# Editing a nanobody against a DUF4440 domain-containing protein

The target, a DUF4440 domain-containing protein from Actinomycetota: MDATAGIHEGNEKFKRAVREADSATPPSLYTRDGKILPPNADAVSGSDSIADFWESFFELGITEARPVTQEVIPMGEYALEVGEFSVFSKDDLVDRGKIMVLWKKEDGVWKMHRDTWNSSVPLPEP

The starting nanobody: QVQLVESGGGLVQAGGSLRLSCAASGSPIKYFITGWYRQAPGKQRELVAAINGAGSTTYADSVKGRFTLSRDNAKNTVYLQMNSLKPEDTAVYYCNVYALIDYWGQGTQVTVSS

Co-folded model of the target and the binder:
């Protein structure tokens, strides 16, 4: 019920969806008006678009995501998570960086309201 | 896994035009950075043009105003329209998708004769 426990539970569900290449479950991990705010692209909203986004991500060959929560700042029905992530294709680390996710308690369940991250890996050469 | 197939290269007279295509399969490219690089004999590979998931484009100074990059998300394809071609544009052109992992095509030769 508290934000830290709810965020942990949500992150575990997301990790499992990545391992299973399950693009159908992730939309339920977001609030009704939740958004993905990815780097180098427009914001993604709506259940179908959120599923499509993660499906394309899994189709790249990504097999594991490891979010690591470093900080949770509760703000009533909202909570701010700050942390790091790493992303793997099989045993190869292919991305790492920072996350800042605004969580919102919706119908008693903590869900991602604004999901953003920023890679610490340089873009390909200019 | 993403696979990239370039087409549209060939021999063309200076001042002419070519349109390169890069068809992607394995994943939609609309959320990722896609572009073209080129490598002339004895030179380093250089960025020609790139388009990101929001549709923002970047061009090398040497091609600005002559080349136009576009993306057709329905066909999962990016295009490089190359106008006013010069002999110094002669190179192998490579399609690239950066999406956590770099994906490269095998290249298509463009030769501009004087």
């Amino acid at each position: 019920m508290d934000a830290t426990a709810g965020i942990h539970e949500g992150n575990e569900k997301f990790k499992r969806a990545v391992r299973e290449a399950d693009s159908a479950t992730p939309p339920s991990l977001y609030t009704r008006d939740g958004k993905i705010l990815p780097p180098n692209a427009d914001a993604v909203s709506g259940s179908d678009s959120i599923a499509d986004f993660w499906e394309s991500f899994f189709e790249l060959g990504i097999t594991e995501a490891r979010p690591v929560t470093q900080e949770v700042i509760p703000m009533g029905e909202y909570a701010l998570e700050v942390g790091e992530f790493s992303v793997f294709s099989k045993d190869d680390l292919v991305d790492r960086g920072k996350i800042m996710v605004l969580w919102k308690k919706e119908d008693g369940v903590w869900k991602m309201h604004r999901d953003t991250w920023n890679s610490s890996v340089p873009l390909p050469e200019p | 896994q993403v696979q990239l197939v370039e087409s549209g290269g060939g021999l063309v007279q200076a001042g002419g035009s070519l349109r390169l295509s890069c068809a992607a399969s394995g994943s939609p490219i609309k959320y990722f950075i896609t572009g073209w690089y080129r490598q002339a004999p004895g030179k380093q590979r250089e960025l020609v043009a790139a388009i990101n998931g929001a549709g923002s484009t970047t061009y090398a100074d040497s091609v600005k105003g002559r080349f136009t990059l576009s993306r057709d998300n329905a066909k999962n394809t990016v295009y490089l329209q190359m106008n006013s071609l010069k002999p110094e544009d002669t190179a192998v052109y490579y399609c690239n998708v950066y999406a956590l992992i770099d994906y490269w095509g095998q290249g298509t030769q463009v030769t501009v004769s004087s």

The site had three main parts. A target helix carrying Asp52, Phe53, Ser56, Phe57, Glu59 and Leu60 faced the binder's CDR1, a loop bearing Asn40 and Ala41 met CDR2, and strand residues Val94 and Asp95 lay against CDR3. Numbering runs sequentially along each chain, without an antibody scheme.

All structures and binding effects here came from computation, not measurement. Each step edited the best design so far, called the parent.

## 1. I101R

Scoring I101R suggested better binding to the target. In CDR3, Ile101 had packed against target Val94, whereas arginine only grazed Ser89, Asp92 and Val94. A positive charge near Asp92 may have helped, although such light contacts did not establish the cause. This variant became the parent.

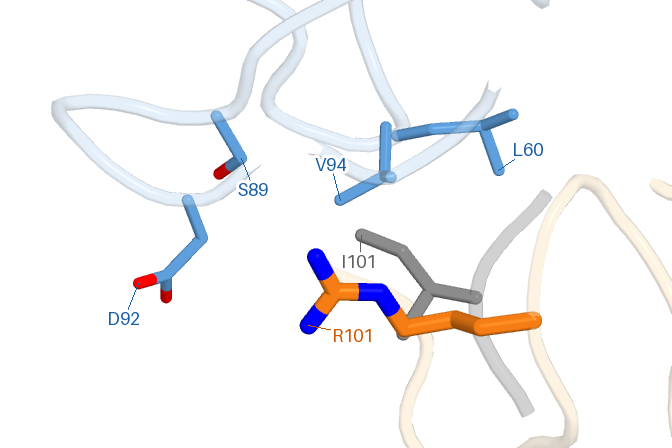
I101R near target Ser89, Asp92 and Val94, with the old side chain gray, the new one orange and target residues blue. Dashes in these pictures mark polar contacts in a single prediction; the text goes by what most predictions agree on, which may be fewer bonds.

## 2. S27E + R101I

The S27E + R101I variant's predicted engagement with the target faded sharply, and no reliable pose emerged. CDR1's Ser27 had hydrogen-bonded to the backbone of target Ser56 and rested against Glu59. Since R101I merely restored the starting residue, suspicion fell on Glu27, which may have been too long or been repelled by the acidic helix.

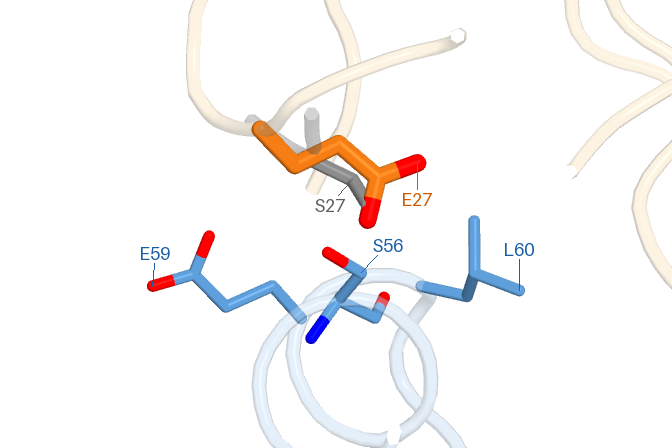
S27E with target Ser56, Glu59 and Leu60.

## 3. L100A

Variant L100A, scored against the target, showed a loss in predicted affinity. Leu100 in CDR3 had reached across target Phe57, Leu60, Ile62, Val94 and Asp95, and alanine kept only Val94. Binder Val2 picked up Leu60, but that apparently did not compensate for leaving a largely hydrophobic patch unfilled.

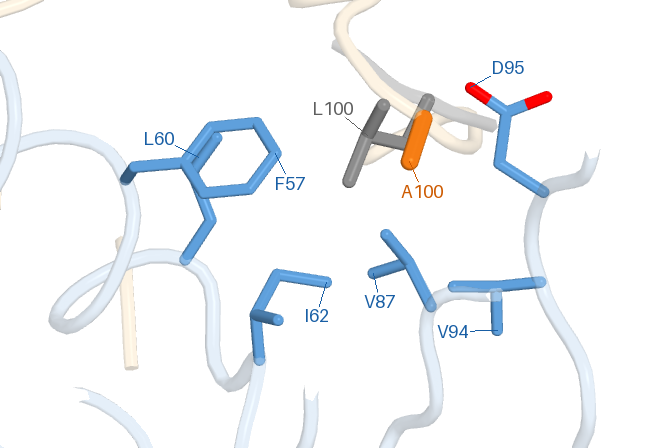
L100A with target Phe57, Leu60, Ile62, Val94 and Asp95.

## 4. G53A + Y103D

My guess from the modelling was that G53A + Y103D greatly weakened binding. Gly53 in CDR2 had made a backbone-to-backbone hydrogen bond with target Asn40, and Tyr103 in CDR3 had brushed Leu60. The variant could not be placed with confidence. Crowding at the loop or a charge beside the leucine could have been responsible.

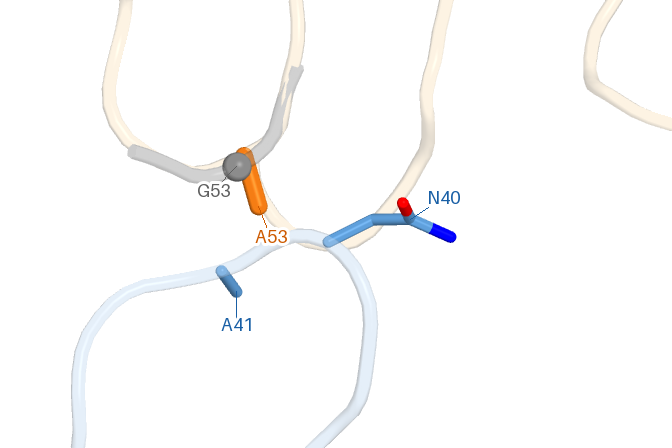
G53A with target Asn40 and Ala41, the variant laid onto the parent's pose.

## 5. Y31I + Y98F

My read on the Y31I + Y98F prediction was a probable large loss in affinity, with no dependable pose. CDR1's Tyr31 had lain against target Asp52, Phe53 and Ser56 and hydrogen-bonded to Asp52, while CDR3's Tyr98 had packed on Pro124. Trading a flat ring for branched isoleucine was the more drastic change, but neither edit was tested alone.

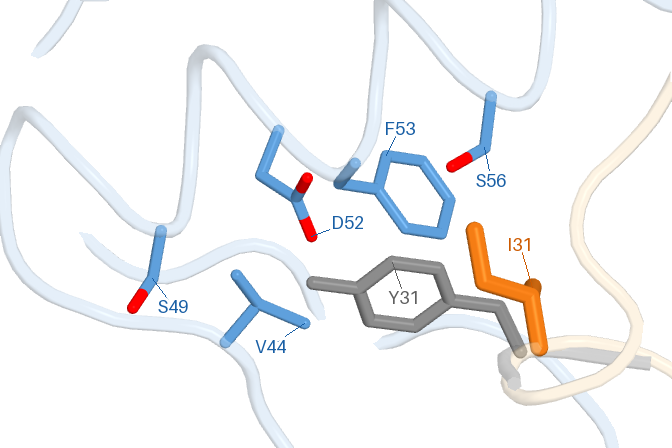
Y31I with target Asp52, Phe53 and Ser56, the variant laid onto the parent's pose.

## 6. S27P + G53S

The S27P + G53S form of the binder was predicted to grip the target far less tightly, and its placement was uncertain. Proline removed the hydroxyl from binder position 27, beside target Ser56, and would stiffen CDR1. Serine added a side chain where Gly53 had met the backbone of target Asn40. Either could have upset the fit.

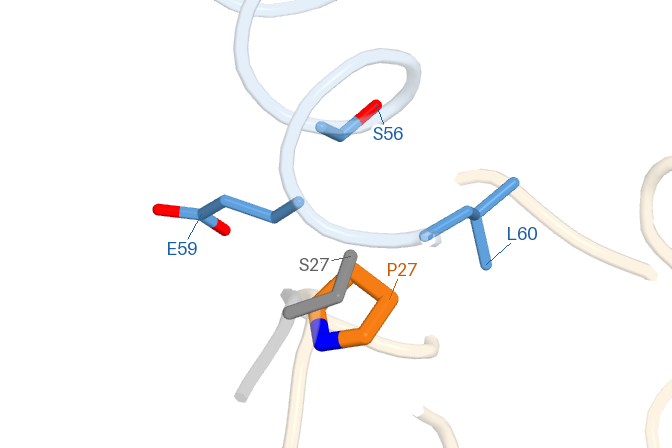
S27P with target Ser56, Glu59 and Leu60.

## 7. N52R

Scoring N52R suggested much poorer binding. In CDR2, Asn52 had packed against target Asn40, and arginine formed a hydrogen bond with it instead. Meanwhile, binder Phe32 lost its packing on target Ser56. The long side chain may have shifted the binder, so that a new hydrogen bond came at the expense of the wider fit.

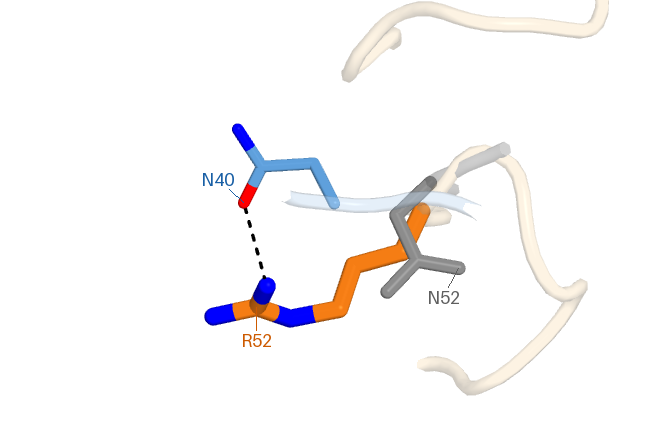
N52R beside target Asn40.

## 8. S27T

The S27T variant's modelled engagement with the target likely remained steady. Threonine kept serine's hydrogen bond to the backbone of target Ser56 and packed on Leu60 in place of Glu59, while binder Gln1 lost its backbone bond with Glu59. Another small hydroxyl-bearing residue seemed acceptable here, but with no gain it was not carried forward.

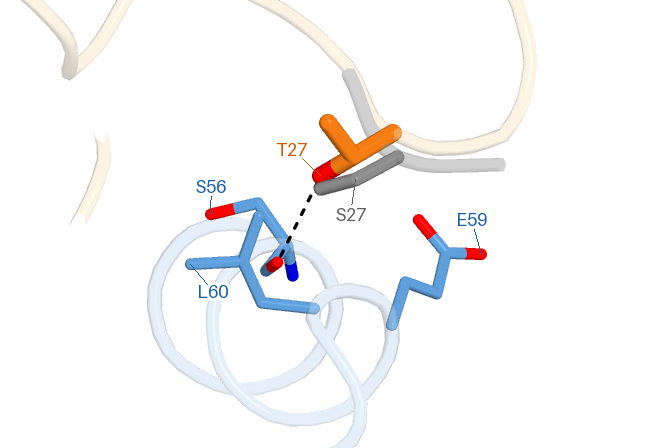
S27T with target Ser56, Glu59 and Leu60.

## 9. I33H

Variant I33H, scored against the target, came out lower in predicted affinity. Ile33, at the end of CDR1, had packed against target Asn40, whereas histidine made no consistent contact. Although asparagine is polar, it seemed better served here by a snug aliphatic neighbor than by a polar ring.

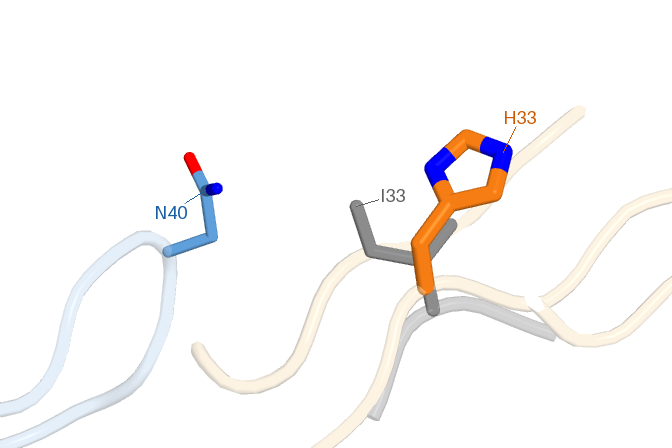
I33H beside target Asn40.

## 10. G26H + G53N

Going by the computation, my guess was that G26H + G53N weakened binding severely, and no trustworthy pose was found. CDR1's Gly26 had only skimmed target Glu59, while Gly53 had supplied the backbone bond to Asn40. Glycine permits tight turns and close approaches that other residues resist, so either replacement might have distorted its loop.

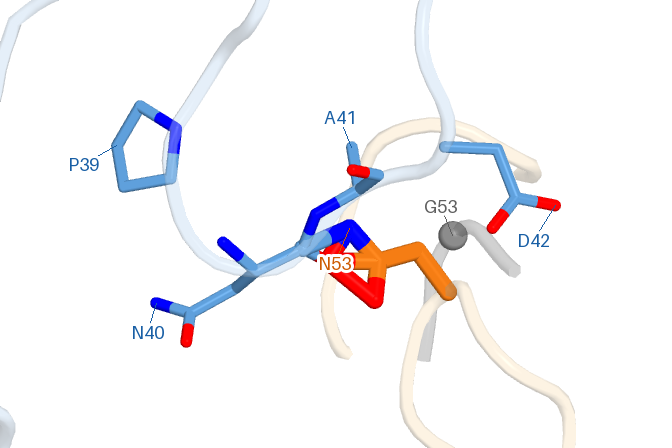
G53N with target Pro39, Asn40, Ala41 and Asp42.

## 11. S27R

I read the S27R prediction as a probable large drop in affinity. Arginine gave up serine's bond to the backbone of target Ser56, formed salt bridges with Asp52 and Glu55, and packed along the helix. However, binder Lys30 lost its own salt bridge to Asp52, and Pro28 and Tyr31 came off Ser56, with Tyr31 gaining target Val44. The charge suited this acidic surface, but the bulk apparently displaced the rest of CDR1.

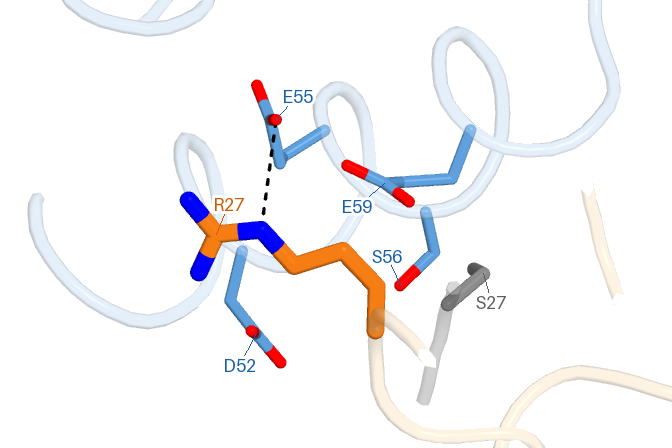
S27R with target Asp52, Glu55, Ser56 and Glu59, the old binder laid onto the new pose.

## 12. G53D

The G53D form was expected to hold the target much less tightly, and it had no convincing pose. This edit isolated binder position 53, where glycine had bonded to the backbone of target Asn40. Nearby target Asp42 might have repelled aspartate, but variants carrying alanine, serine or asparagine had also fared badly. Intolerance of a side chain was the simpler inference, though those earlier variants each carried a second edit.

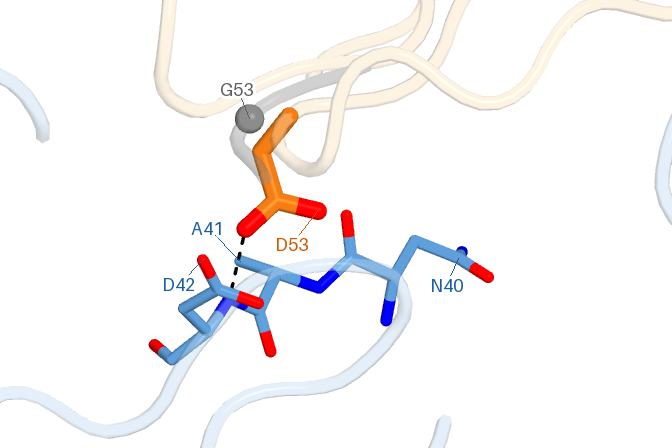
G53D with target Asn40, Ala41 and Asp42.

## 13. P28V

Scoring P28V pointed to better binding. CDR1's Pro28 had packed on target Ser56, while valine only lightly touched Ser56, Glu59 and Leu60. The larger changes came around it: binder Ser27 switched its hydrogen bond from Ser56 to Asp52, Val2 replaced Gln1 in bonding to the Glu59 backbone, and Tyr31 gained Val44. Removing proline's constraint may have let the loop settle more comfortably. P28V joined I101R in the parent.

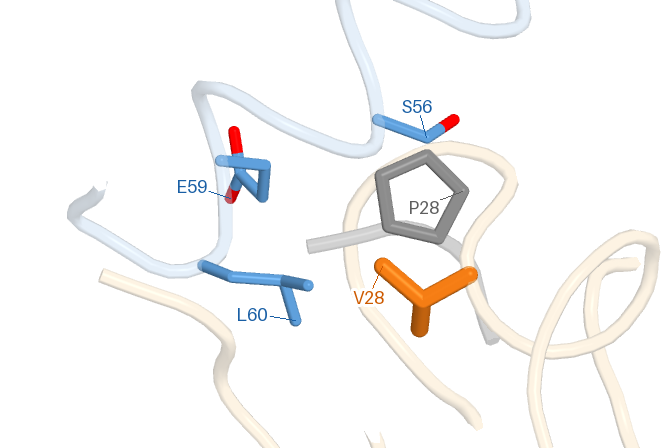
P28V with target Ser56, Glu59 and Leu60.

## 14. Y31F

The Y31F variant's predicted engagement stayed about level. Phenylalanine kept the packing on target Val44, Asp52 and Phe53 but lost Ser56 and the hydrogen bond to Asp52. Binder Ser27 also lost its bond to Asp52, while Val28 gained packing on Leu60. The ring therefore seemed to matter more than its hydroxyl. The parent kept tyrosine.

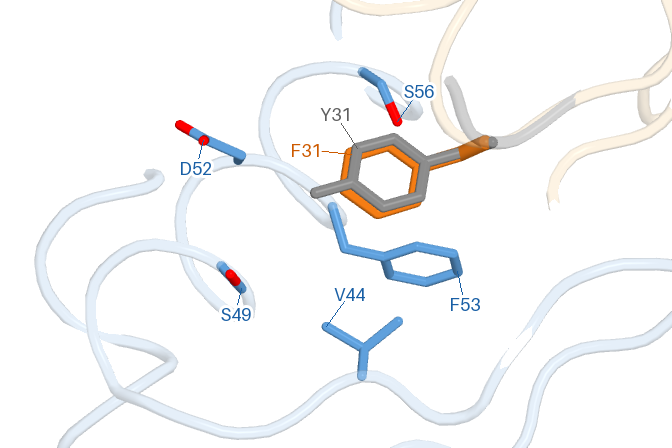
Y31F with target Val44, Asp52, Phe53 and Ser56.

## 15. Y31R + F32L

Variant Y31R + F32L, scored against the target, showed a steep loss in computed affinity and no secure pose. The pair removed neighboring CDR1 rings: Tyr31, which had covered target Val44, Asp52, Phe53 and Ser56, and Phe32, which had covered Ser56, Phe57 and Leu60. Lost aromatic packing was a plausible cause, though the edits' shares could not be separated.

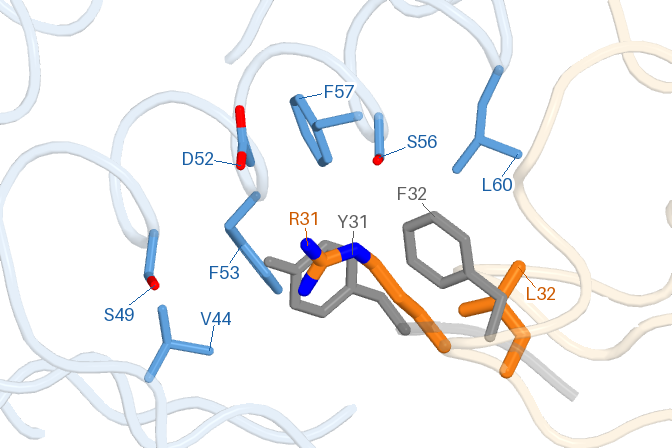
Y31R + F32L with target Val44, Asp52, Phe53, Ser56, Phe57 and Leu60.

## 16. F32V

My guess from the model was that F32V weakened binding. Phe32 had packed on target Ser56, Phe57 and Leu60, and valine held no lasting contact. Binder Ser27 gained a hydrogen bond to Ser56 and Val28 packed on Leu60, without making up the difference. Valine was probably too short to reach this face of the helix.

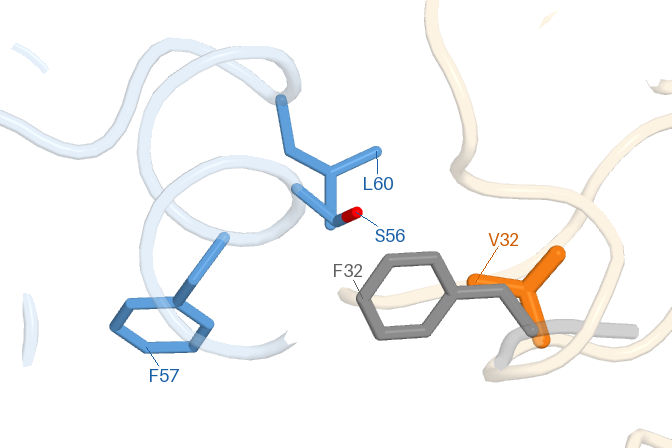
F32V with target Ser56, Phe57 and Leu60.

## 17. N52R

My read on N52R, now modelled in the parent containing Val28, was a probable loss in affinity. Where Asn52 had packed against target Asn40, arginine made only glancing contact, although binder Ala54 gained a backbone bond with Asn40. The penalty was milder than in step 7, but both results suggested that a compact residue fitted better.

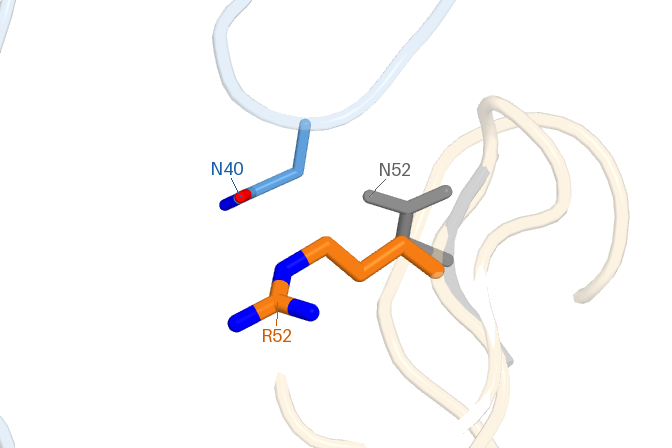
N52R with target Asn40.

## 18. A99Y + L100G

The A99Y + L100G form was predicted to grip the target more tightly. In CDR3, Ala99 had packed only on target Leu60. Tyrosine packed on Phe57, Leu60 and Asp95 and hydrogen-bonded to Asp95 and Trp117. Glycine gave up Leu100's packing on Phe57, Ile62, Val94 and Asp95, just brushing Val94, Asp95 and Val121.

Elsewhere, binder Tyr37 and Tyr98 gained hydrogen bonds to the backbone of target Glu125 and Pro122, respectively, and Val28 packed on Leu60. Shrinking position 100 had been unfavorable in step 3, so tyrosine plausibly took over the hydrophobic patch while glycine made room. Neither edit was isolated, and both were kept.

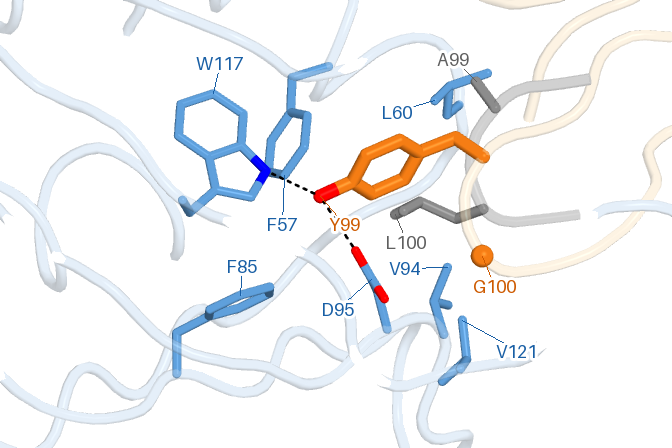
A99Y + L100G with target Phe57, Leu60, Val94, Asp95, Trp117 and Val121.

## The resulting design

The best design carried P28V + A99Y + L100G + I101R: QVQLVESGGGLVQAGGSLRLSCAASGSVIKYFITGWYRQAPGKQRELVAAINGAGSTTYADSVKGRFTLSRDNAKNTVYLQMNSLKPEDTAVYYCNVYYGRDYWGQGTQVTVSS

Its predicted binding was far better than that of the starting nanobody, and its interface was modelled with confidence.

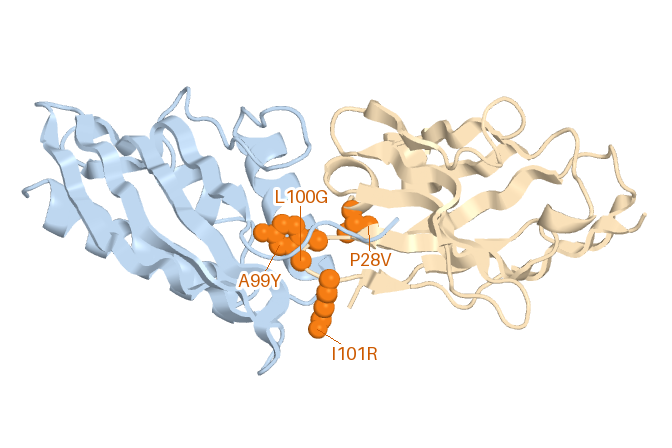
The whole final complex, with the target pale blue, the binder pale orange and side chains that differ from the start as orange spheres.

## What this target wants from a binder

The predictions favored aromatic cover for the target helix. Binder position 31 accepted tyrosine or phenylalanine against Val44, Asp52 and Phe53, and position 32 preferred phenylalanine to valine against Phe57 and Leu60. Nearby, a small hydroxyl-bearing residue suited position 27, and valine outperformed proline at 28.

At the target's Asn40 loop, they favored a close, compact fit from binder Ile33, Asn52 and especially Gly53. In CDR3, they favored a large side chain reaching target Phe57 and Asp95, best supplied by Tyr99 paired with Gly100. Arginine suited position 101, where it finally formed a salt bridge with target Asp92, and binder Tyr37 and Tyr98 bonded to the backbone of the target's tail.

The changes to avoid were side chains at binder position 53, long charged residues at 27, arginine at 52, histidine at 33, and removing hydrophobic bulk without replacing it. New hydrogen bonds and salt bridges did not improve predicted binding when the surrounding packing was lost.